# Nanobody Problems: The Nucleotidyltransferase Domain-Containing Protein

The target is a nucleotidyltransferase domain-containing protein from an Actinomycetota bacterium.

Target sequence: MKVGEQVKLKKRLFEILSKTYKSNNIFIFGSHAYGKPDVDSDYDIAIIVKKSSLPQYKRSRIGYSKLRGIGLPVELLVFTEDEIKRLKNVKTSLVSTILEKGLRLDR

Starting nanobody, numbered straight along the chain shown: QVQLVESGGGLVQPGRSLRLSCAASGYPFGFHMMAWYRQAPGKQRELVASIRRTGSTKYADSVKGRFTISRDNGKNTVYLQMNSLKPEDTAVYYCNVGFGLYWGQGTQVTVSS

Here is the predicted structure of the unmutated complex.
């Protein structure tokens, strides 16, 4: 795995996703953040938006369409701030793990 | 409301097969990873198999070659085919979507003579 390629990829993901969701609160979680990724491991990305009237899967759809052609597998989860507030104090929840161990894309 | 309902568990003899199903309502499966976990009495819940949105699969070492995860997004269902069952496969099996976003209630699998 080439370090320079990872840096370019993270910058491109942030540019696309921050524009798409109008949010800088974007995290990598899973093996690329706190595990041992394989060559073909998916990038697991969480995005926090202020609010949404959409169900979870419809929020993810627009991001997948904007990442078309990026050339690697990505899984997107899009949370609202209210969902984060409710879940961040639930021990061992996915949200609490992302906030504790996730890597922010904007740094 | 999202509901995940597992089925297909039961009592079987060693060497036999079972097929577990997990059907979802209120949430289309095709947008996130699905997984099967299991928990034996006195043990921690462990990942058994996962299938990514893109179809890529992963398996725990203890089940490789014996278990197969698959999904049918048109039926909003994920499956676990369990062949060559052993007593150590005895556990409650849980369906999971989205890295823990939603869990089923579990289905008991018991492998015993």
């Amino acid at each position: 795995m080439k370090v320079g390629e990872q840096v370019k990829l993270k910058k491109r993901l942030f540019e696309i996703l921050s524009k798409t969701y109008k949010s800088n609160n974007i995290f990598i979680f899973g093996s690329h953040a706190y595990g041992k990724p394989d060559v073909d491991s998916d990038y697991d990305i969480a995005i926090i938006v202020k609010k949404s009237s959409l169900p979870q899967y419809k929020r993810s759809r627009i991001g997948y369409s904007k990442l078309r052609g990026i050339g690697l597998p990505v899984e997107l989860l899009v949370f609202t701030e209210d969902e984060i507030k409710r879940l961040k104090n639930v021990k061992t929840s996915l949200v609490s793990t992302i906030l504790e161990k996730g890597l922010r894309l904007d740094r | 409301q999202v509901q995940l309902v597992e089925s297909g568990g039961g009592l079987v003899q060693p060497g036999r097969s079972l097929r577990l199903s997990c059907a979802a309502s209120g949430y289309p499966f095709g947008f996130h990873m699905m997984a099967w976990y299991r928990q034996a009495p006195g043990k921690q819940r462990e990942l058994v198999a996962s299938i990514r949105r893109t179809g890529s699969t992963k398996y725990a070492d203890s089940v490789k070659g014996r278990f197969t995860i698959s999904r049918d997004n048109g039926k909003n269902t994920v499956y676990l085919q369990m062949n060559s069952l052993k007593p150590e496969d005895t556990a409650v099996y849980y369906c999971n979507v989205g890295f823990g976003l939603y869990w089923g209630q579990g289905t008991q699998v018991t492998v015993s003579s």

Structures and outcomes alike are computed, not measured: the effect of each sequence change is inferred from how a structure prediction model rates the interface.

## 1. Y27F + M33L

Problem: Can the Y27F + M33L mutant out-bind the starting nanobody, which is the first parent sequence?

Solution: No, it is predicted to fall far short, and the parent sequence stays as it is. Both positions are in CDR1. In the parent, Tyr27 makes only slight contact with the target's Gln56 and Tyr57, while Met33 hydrogen-bonds to Glu75 through its backbone. The model finds no reliable way to dock the mutant, so the new contacts are unknown. Both replacements are mild, and the old contacts don't explain so large a loss.

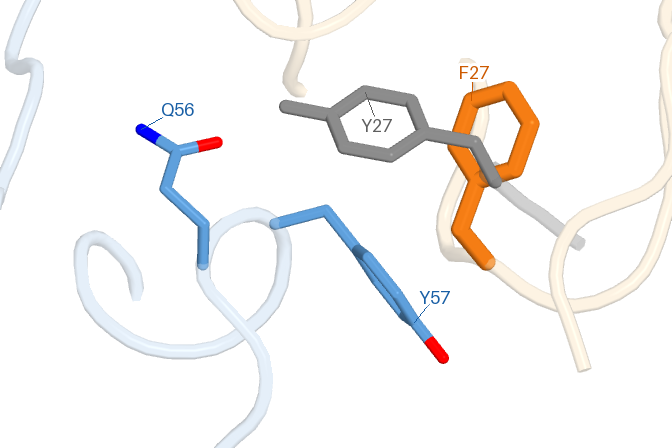
Y27F near the target's Gln56 and Tyr57, with the old side chain in gray, the new one in orange and the target's residues in blue. These views use one predicted model apiece and draw its polar contacts as dashes; the text counts only contacts that most of the models share.

## 2. F31Y + M33E + S56R

Problem: What is the likely effect of F31Y + M33E + S56R?

Solution: Likely a gain in predicted binding, and all three replacements carry forward into the parent sequence. In CDR1, Tyr31 keeps the packing of Phe31 on the target's Tyr57 and Arg61 and its backbone bond to Tyr64, and adds a hydrogen bond to Arg61. Glu33 keeps the backbone bond to Glu75. In CDR2, Ser56 has no lasting contact, whereas Arg56 packs on Asp40, hydrogen-bonds to its backbone and forms a salt bridge with Asp42. A positive side chain plausibly suits this acidic patch, but the three changes aren't separated.

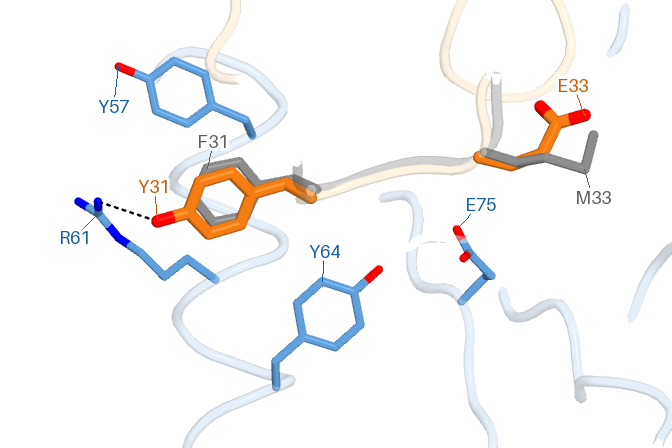
F31Y and M33E, with the target's Tyr57, Arg61, Tyr64 and Glu75.

## 3. Y31R + F99R + L101F

Problem: What is Y31R + F99R + L101F likely to do to binding?

Solution: Likely diminish it, by a large predicted margin, so the parent sequence is unchanged. Tyr31 in CDR1 packs on the target's Tyr57 and Arg61. In CDR3, Phe99 packs on Phe29, Asp44, Glu75, Leu77 and Leu94, and Leu101 on Gln56, Leu77 and Phe79. No trustworthy docked pose emerges for the mutant. One likely problem is Arg31, which would bring a positive charge towards the target's own Arg61.

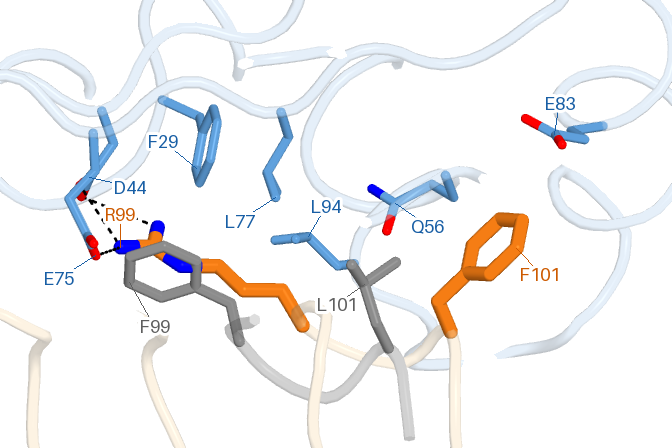
F99R and L101F, with target residues including Phe29, Asp44, Glu75, Leu77 and Leu94.

## 4. R52E + K58R + F99Y

Problem: What consequence does R52E + K58R + F99Y have for the binding of the nanobody to the target?

Solution: Binding becomes much weaker in the prediction, and the parent sequence stands. Arg52 in CDR2 forms salt bridges with the target's Asp42 and Asp44 and packs on Asp42 and Glu75. Lys58, also in CDR2, has no lasting contact in this parent, and Phe99 fills its CDR3 site as before. The mutant's placement is too uncertain to read. The reversed charge is the likeliest trouble, since Glu52 would face acidic residues, though the share owed to F99Y can't be told.

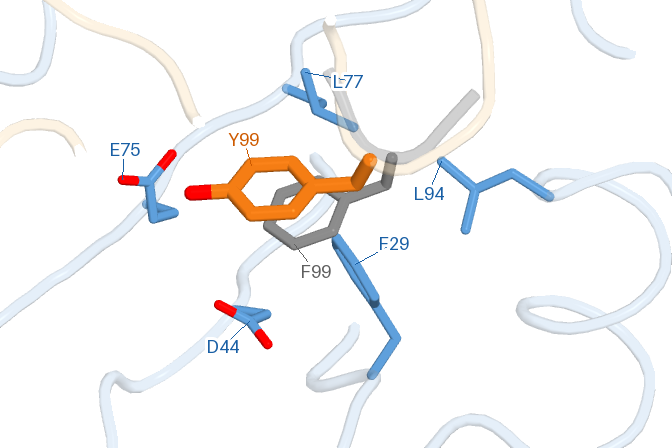
F99Y laid onto the earlier design's pose, with the target's Phe29, Asp44, Glu75, Leu77 and Leu94.

## 5. Y31W + R53T + K58R

Problem: Can the Y31W + R53T + K58R mutant out-bind the parent sequence?

Solution: No, it falls far short in the prediction, and none of its replacements is kept. The nanobody shifts on the target. Trp31 now only grazes Gln56, losing Tyr31's contacts with Tyr57, Arg61 and Tyr64. In CDR2, Arg53 hydrogen-bonds to Tyr64 and to the backbone of Val74, packs on Tyr64 and Glu75, and makes a backbone bond to Glu75; Thr53 holds none of these. Position 58 touches nothing steadily before or after. His32 also loses its bond to Ser60. Threonine is probably too short to replace arginine's reach.

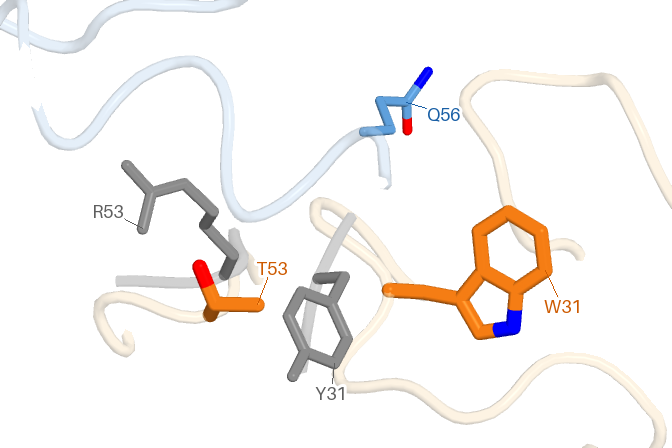
Y31W and R53T near the target's Gln56, with the old binder laid onto the new pose.

## 6. Y27N + P28H + F99R

Problem: What is the likely effect of Y27N + P28H + F99R?

Solution: Likely a large loss in predicted binding; the parent sequence remains. In CDR1, Asn27 makes only marginal contact with the target's Tyr57, where Tyr27 packs properly, while His28 still packs there as Pro28 does. In CDR3, Arg99 gains a salt bridge with Asp44 but gives up the packing of Phe99 on Phe29, Glu75, Leu77 and Leu94. The new ion pair plausibly fails to repay that lost nonpolar contact. Elsewhere, His32 loses its bond to Ser60.

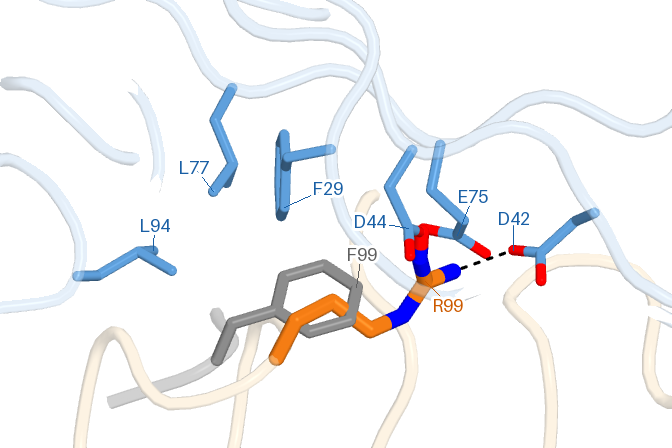
F99R, with target residues including Phe29, Asp44, Glu75, Leu77 and Leu94.

## 7. Y27M + R52H + R53W

Problem: What is Y27M + R52H + R53W likely to do to binding?

Solution: Likely diminish it greatly, according to the prediction, so nothing carries forward. At stake are Tyr27's packing on the target's Tyr57, Arg52's salt bridges with Asp42 and Asp44, and Arg53's bonds to Tyr64, Val74 and Glu75. The model can't place the mutant with confidence. Histidine carries a full positive charge less dependably than arginine, which may weaken the pairing with the two aspartates.

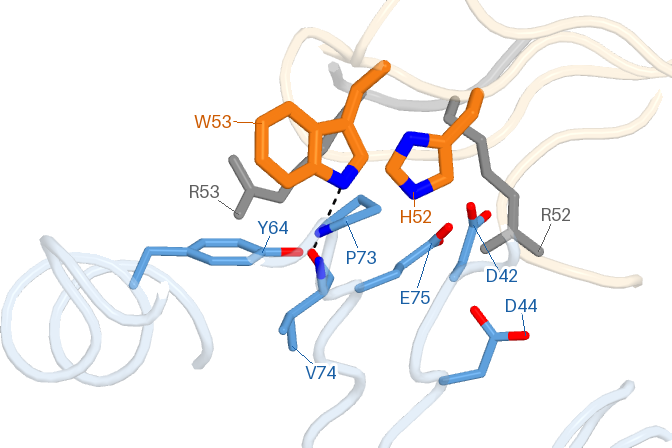
R52H and R53W, with target residues including Asp42, Asp44, Tyr64, Val74 and Glu75.

## 8. Y31F + E33G + R53L

Problem: What consequence does Y31F + E33G + R53L have for the binding of the nanobody to the target?

Solution: Binding becomes much weaker in the prediction, and the parent sequence holds. Here the contacts can be read. Phe31 still packs on the target's Tyr57 and Arg61 but loses the hydrogen bond to Arg61. Gly33 keeps the backbone bond to Glu75. Leu53 still packs on Tyr64 and Glu75, yet every hydrogen bond made by Arg53 is gone, and His32 loses its bond to Ser60. Leucine's nonpolar side chain can't replace arginine's hydrogen bonds, a likely part of the loss.

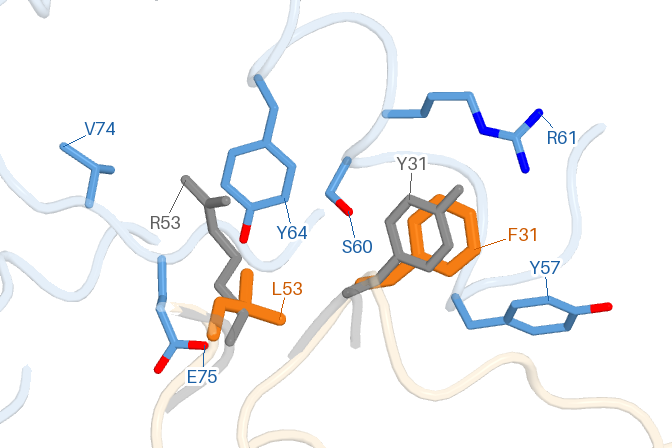
Y31F and R53L, with target residues including Tyr57, Arg61, Tyr64, Val74 and Glu75.

## 9. Y31M + H32V + L101N

Problem: Can the Y31M + H32V + L101N mutant out-bind the parent sequence?

Solution: No, its predicted binding is far weaker, and the parent sequence stays. Besides Tyr31 and Leu101, this mutant alters His32 in CDR1, which packs on the target's Gln56, Tyr57 and Leu77 and hydrogen-bonds to Ser60 and to the backbone of Leu76. No dependable pose shows what replaces these contacts. Valine's side chain can't form hydrogen bonds, so the loss of His32's polar contacts is a reasonable suspect.

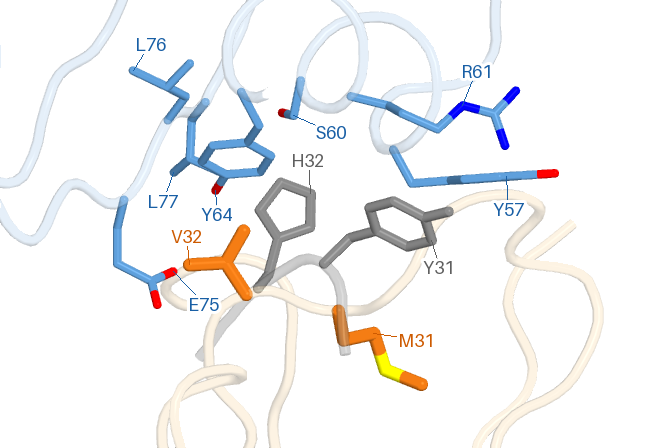
Y31M and H32V laid onto the earlier design's pose, with target residues including Tyr57, Ser60, Arg61, Leu76 and Leu77.

## 10. R53P + R56F + K58S

Problem: What is the likely effect of R53P + R56F + K58S?

Solution: Likely a large loss in predicted binding, with no change to the parent sequence. All three positions are in CDR2. Arg53 bonds to the target's Tyr64, Val74 and Glu75, and Arg56 engages Asp40 and Asp42; Lys58 has no settled contact. The mutant's docking is left unresolved. Phe56 has no charge to pair with the aspartates, and Pro53 lacks arginine's long polar side chain, so either could plausibly hurt.

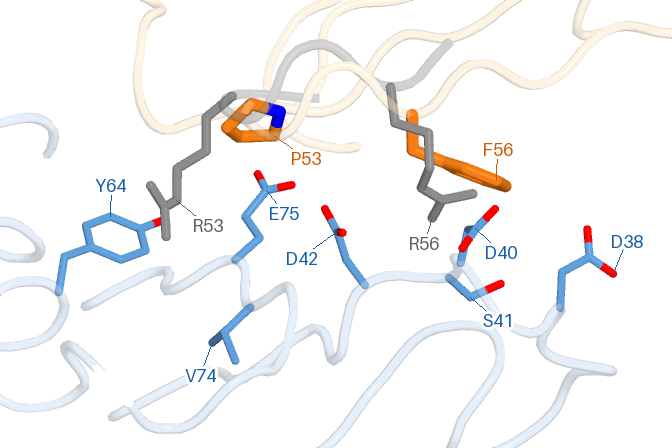
R53P and R56F, with target residues including Asp40, Asp42, Tyr64, Val74 and Glu75.

## 11. P28I + G98V + F99L

Problem: What is P28I + G98V + F99L likely to do to binding?

Solution: Likely diminish it, and the predicted drop is large; the parent sequence is retained. Pro28 in CDR1 packs on the target's Tyr57. In CDR3, Gly98 lightly touches Leu77 and Leu94, next to the broad packing of Phe99. The model offers no clear pose for the mutant. Leu99 is still nonpolar but lacks the aromatic ring, which may leave the site less well filled.

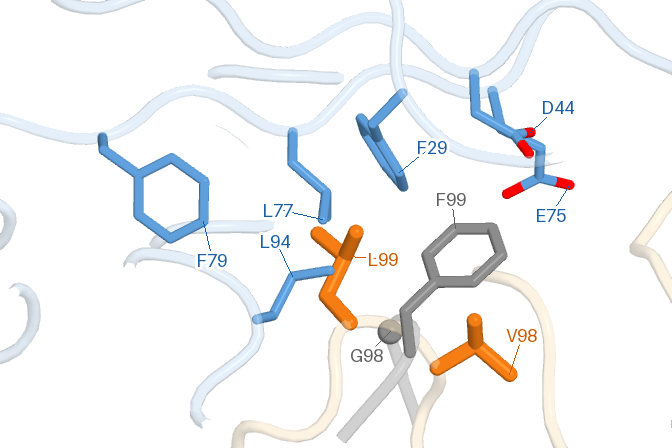
G98V and F99L laid onto the earlier design's pose, with target residues including Phe29, Glu75, Leu77 and Leu94.

## 12. R53T + F99L

Problem: What consequence does R53T + F99L have for the binding of the nanobody to the target?

Solution: Binding becomes much weaker in the prediction, and neither replacement is kept. Arg53 supplies the bonds to the target's Tyr64, Val74 and Glu75, while Phe99 packs on Phe29, Asp44, Glu75, Leu77 and Leu94. Again, the docked arrangement can't be trusted. Both replacements are smaller than the residues they displace, so lost contact on two loops is a fair inference, but the pair doesn't show which matters more.

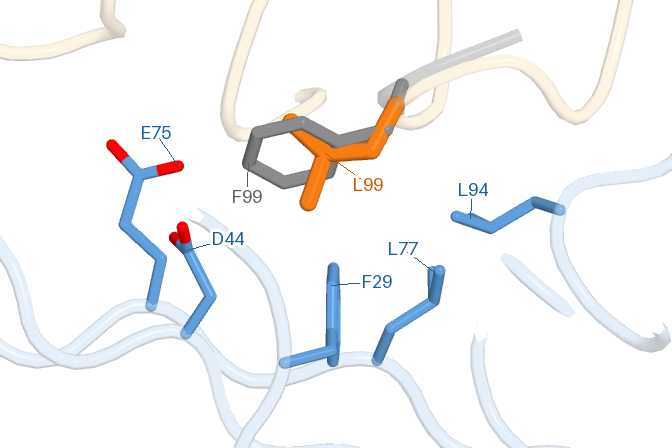
F99L, with the target's Phe29, Asp44, Glu75, Leu77 and Leu94.

## 13. P28V + Y31K + H32R

Problem: Can the P28V + Y31K + H32R mutant out-bind the parent sequence?

Solution: No, it falls well short in the prediction, and the parent sequence is untouched. These CDR1 positions meet the target side by side: Pro28 on Tyr57, Tyr31 on Tyr57 and Arg61, and His32 on Gln56, Tyr57, Ser60, Leu76 and Leu77. No firm pose is available for the mutant. Lys31 and Arg32 add positive charge near the target's Arg61, which probably works against binding.

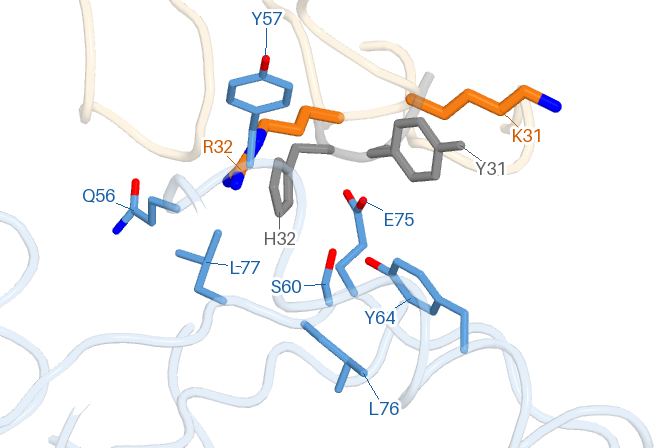
Y31K and H32R, with target residues including Tyr57, Ser60, Tyr64, Leu76 and Leu77.

## 14. R52N + R56H

Problem: What is the likely effect of R52N + R56H?

Solution: Likely a large loss in predicted binding, so the parent sequence stays in place. In CDR2, Arg52 forms salt bridges with the target's Asp42 and Asp44, and Arg56 with Asp42 while also engaging Asp40. The mutant's position on the target is unclear. Asparagine is uncharged and can't form a salt bridge, so weaker pairing with the acidic patch is the natural inference.

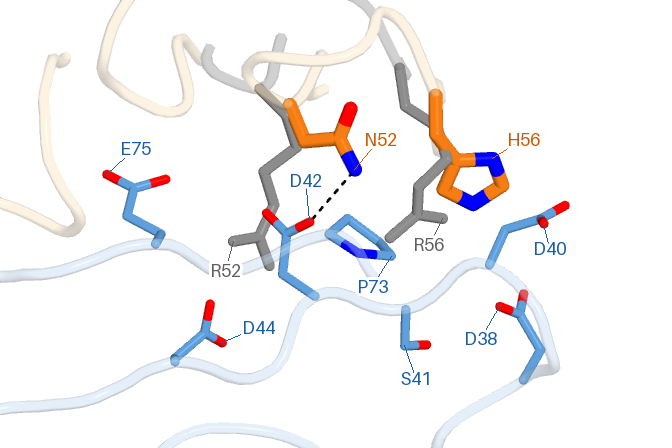
R52N and R56H, with target residues including Asp38, Asp40, Asp42, Asp44 and Glu75.

## 15. F29I + G98A

Problem: What is F29I + G98A likely to do to binding?

Solution: Likely enhance it, in the prediction, and both replacements join the parent sequence. The contacts don't explain why. Position 29 in CDR1 has no lasting contact before or after, and Ala98 in CDR3 touches the target's Leu77 and Leu94 as lightly as Gly98 does. Some packing even disappears: His32 leaves Gln56, and Leu101 leaves Gln56 and Leu77.

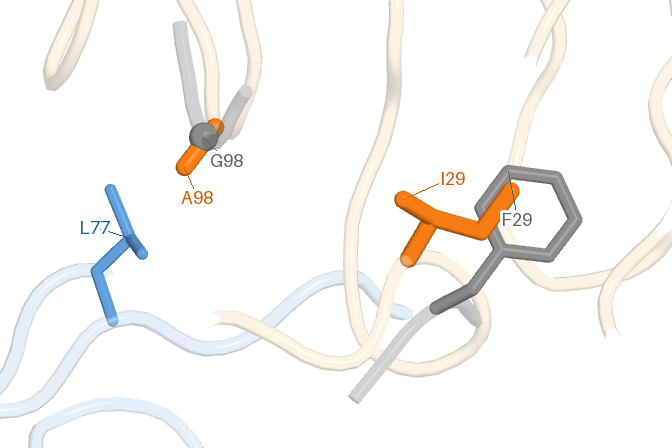
F29I and G98A, with the target's Leu77.

## 16. G30R + E33K + T54S

Problem: What consequence does G30R + E33K + T54S have for the binding of the nanobody to the target?

Solution: Binding becomes stronger in the prediction, and all three replacements carry forward. In CDR1, Arg30 makes no more steady contact than Gly30, and Lys33 keeps the backbone bond to the target's Glu75. In CDR2, Ser54 brushes Pro73 as well as Asp42. Tyr31 now also packs on Tyr64, and Leu101 regains Gln56. Swapping a negative side chain for a positive one near Glu75 may help, but the separate effects are unknown.

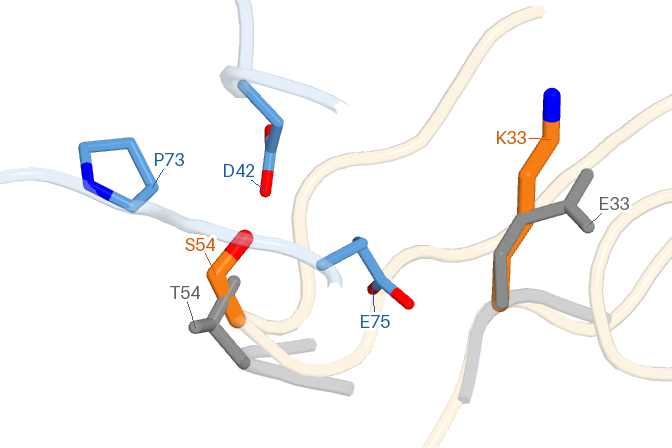
E33K and T54S, with the target's Asp42, Pro73 and Glu75.

## 17. Y31W + R56K + L101W

Problem: Can the Y31W + R56K + L101W mutant out-bind the parent sequence?

Solution: No, it ties in the prediction, so the parent sequence is kept. Trp31 preserves every contact of Tyr31 with the target's Tyr57, Arg61 and Tyr64. Lys56 keeps the salt bridge with Asp38 but loses Arg56's contacts with Asp40. Trp101 keeps Gln56 and adds packing on Phe79, Glu83 and Leu87, while Arg53 loses its bond to the backbone of Val74. Gains and losses may simply offset each other.

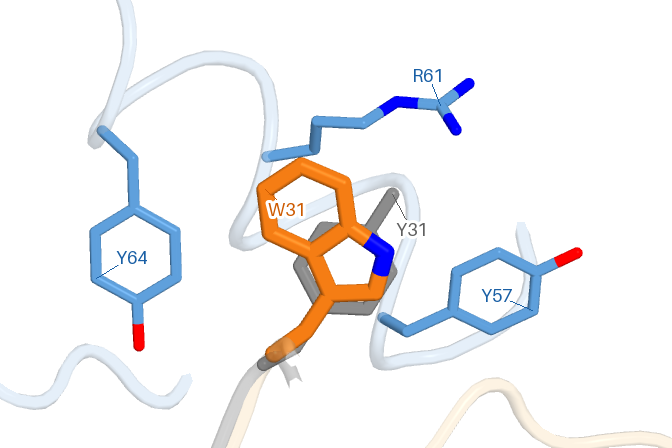
Y31W, with the target's Tyr57, Arg61 and Tyr64.

## 18. Y27L + R52K + R53N

Problem: What is the likely effect of Y27L + R52K + R53N?

Solution: Likely a large loss in predicted binding, and the parent sequence stands. Leu27 still packs on the target's Tyr57. Lys52 keeps the salt bridge with Asp44 and the packing on Asp42, but not the packing on Glu75. Asn53 keeps the bond to the backbone of Val74, yet loses both the packing on Tyr64 and the backbone bond to Glu75. Tyr31 also comes away from Tyr57 and Arg61. Asparagine's shorter side chain probably can't span what arginine covers.

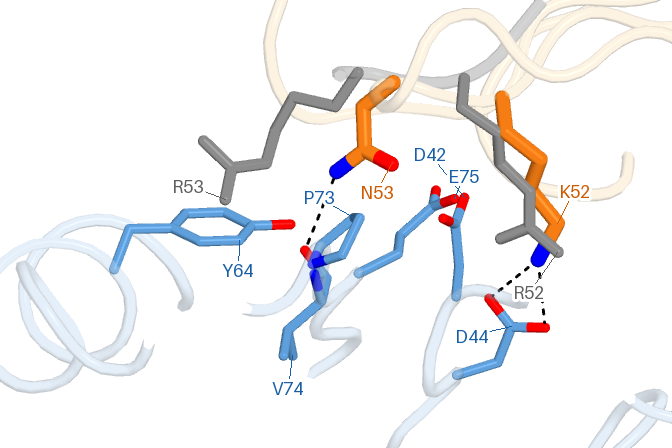
R52K and R53N, with target residues including Asp42, Asp44, Tyr64, Val74 and Glu75.

## The best design and what the target wants

The overall best is the mutant from problem 16, predicted to bind far more strongly than the starting nanobody. It carries F29I, G30R, F31Y, M33K, T54S, S56R and G98A.

Final sequence: QVQLVESGGGLVQPGRSLRLSCAASGYPIRYHKMAWYRQAPGKQRELVASIRRSGRTKYADSVKGRFTISRDNGKNTVYLQMNSLKPEDTAVYYCNVAFGLYWGQGTQVTVSS

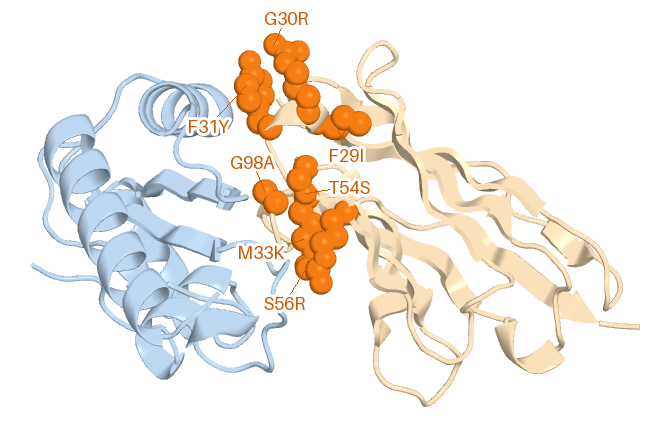
The whole final complex, with the target in pale blue, the nanobody in pale orange and the side chains that differ from the start as orange spheres.

The predictions favor a binder that meets the target's acidic patch with positive charge. Arg52 faces Asp42 and Asp44, and every replacement tried there accompanies a large loss, even lysine. Position 56 favors a positive side chain: arginine arrives with a gain, lysine appears in a tie, and phenylalanine and histidine appear only in losses. Arg53 combines length with hydrogen bonding around Tyr64, Val74 and Glu75, and no substitute for it does well.

Phe99 suits its largely nonpolar site, and arginine, tyrosine and leucine there all coincide with large losses. Position 31 favors an aromatic side chain, with tyrosine carried forward and tryptophan tolerated in one of two mutants; arginine, lysine and methionine are best avoided. His32 is best kept for its bonds to Ser60 and Leu76. Tyr27 and Pro28, which pack on Tyr57, also appear safest unchanged. Position 33 reaches Glu75 through its backbone, so its side chain seems freer, and lysine is the one carried forward.

These lessons keep some doubt, because every mutant combines at least two replacements and none isolates a single one.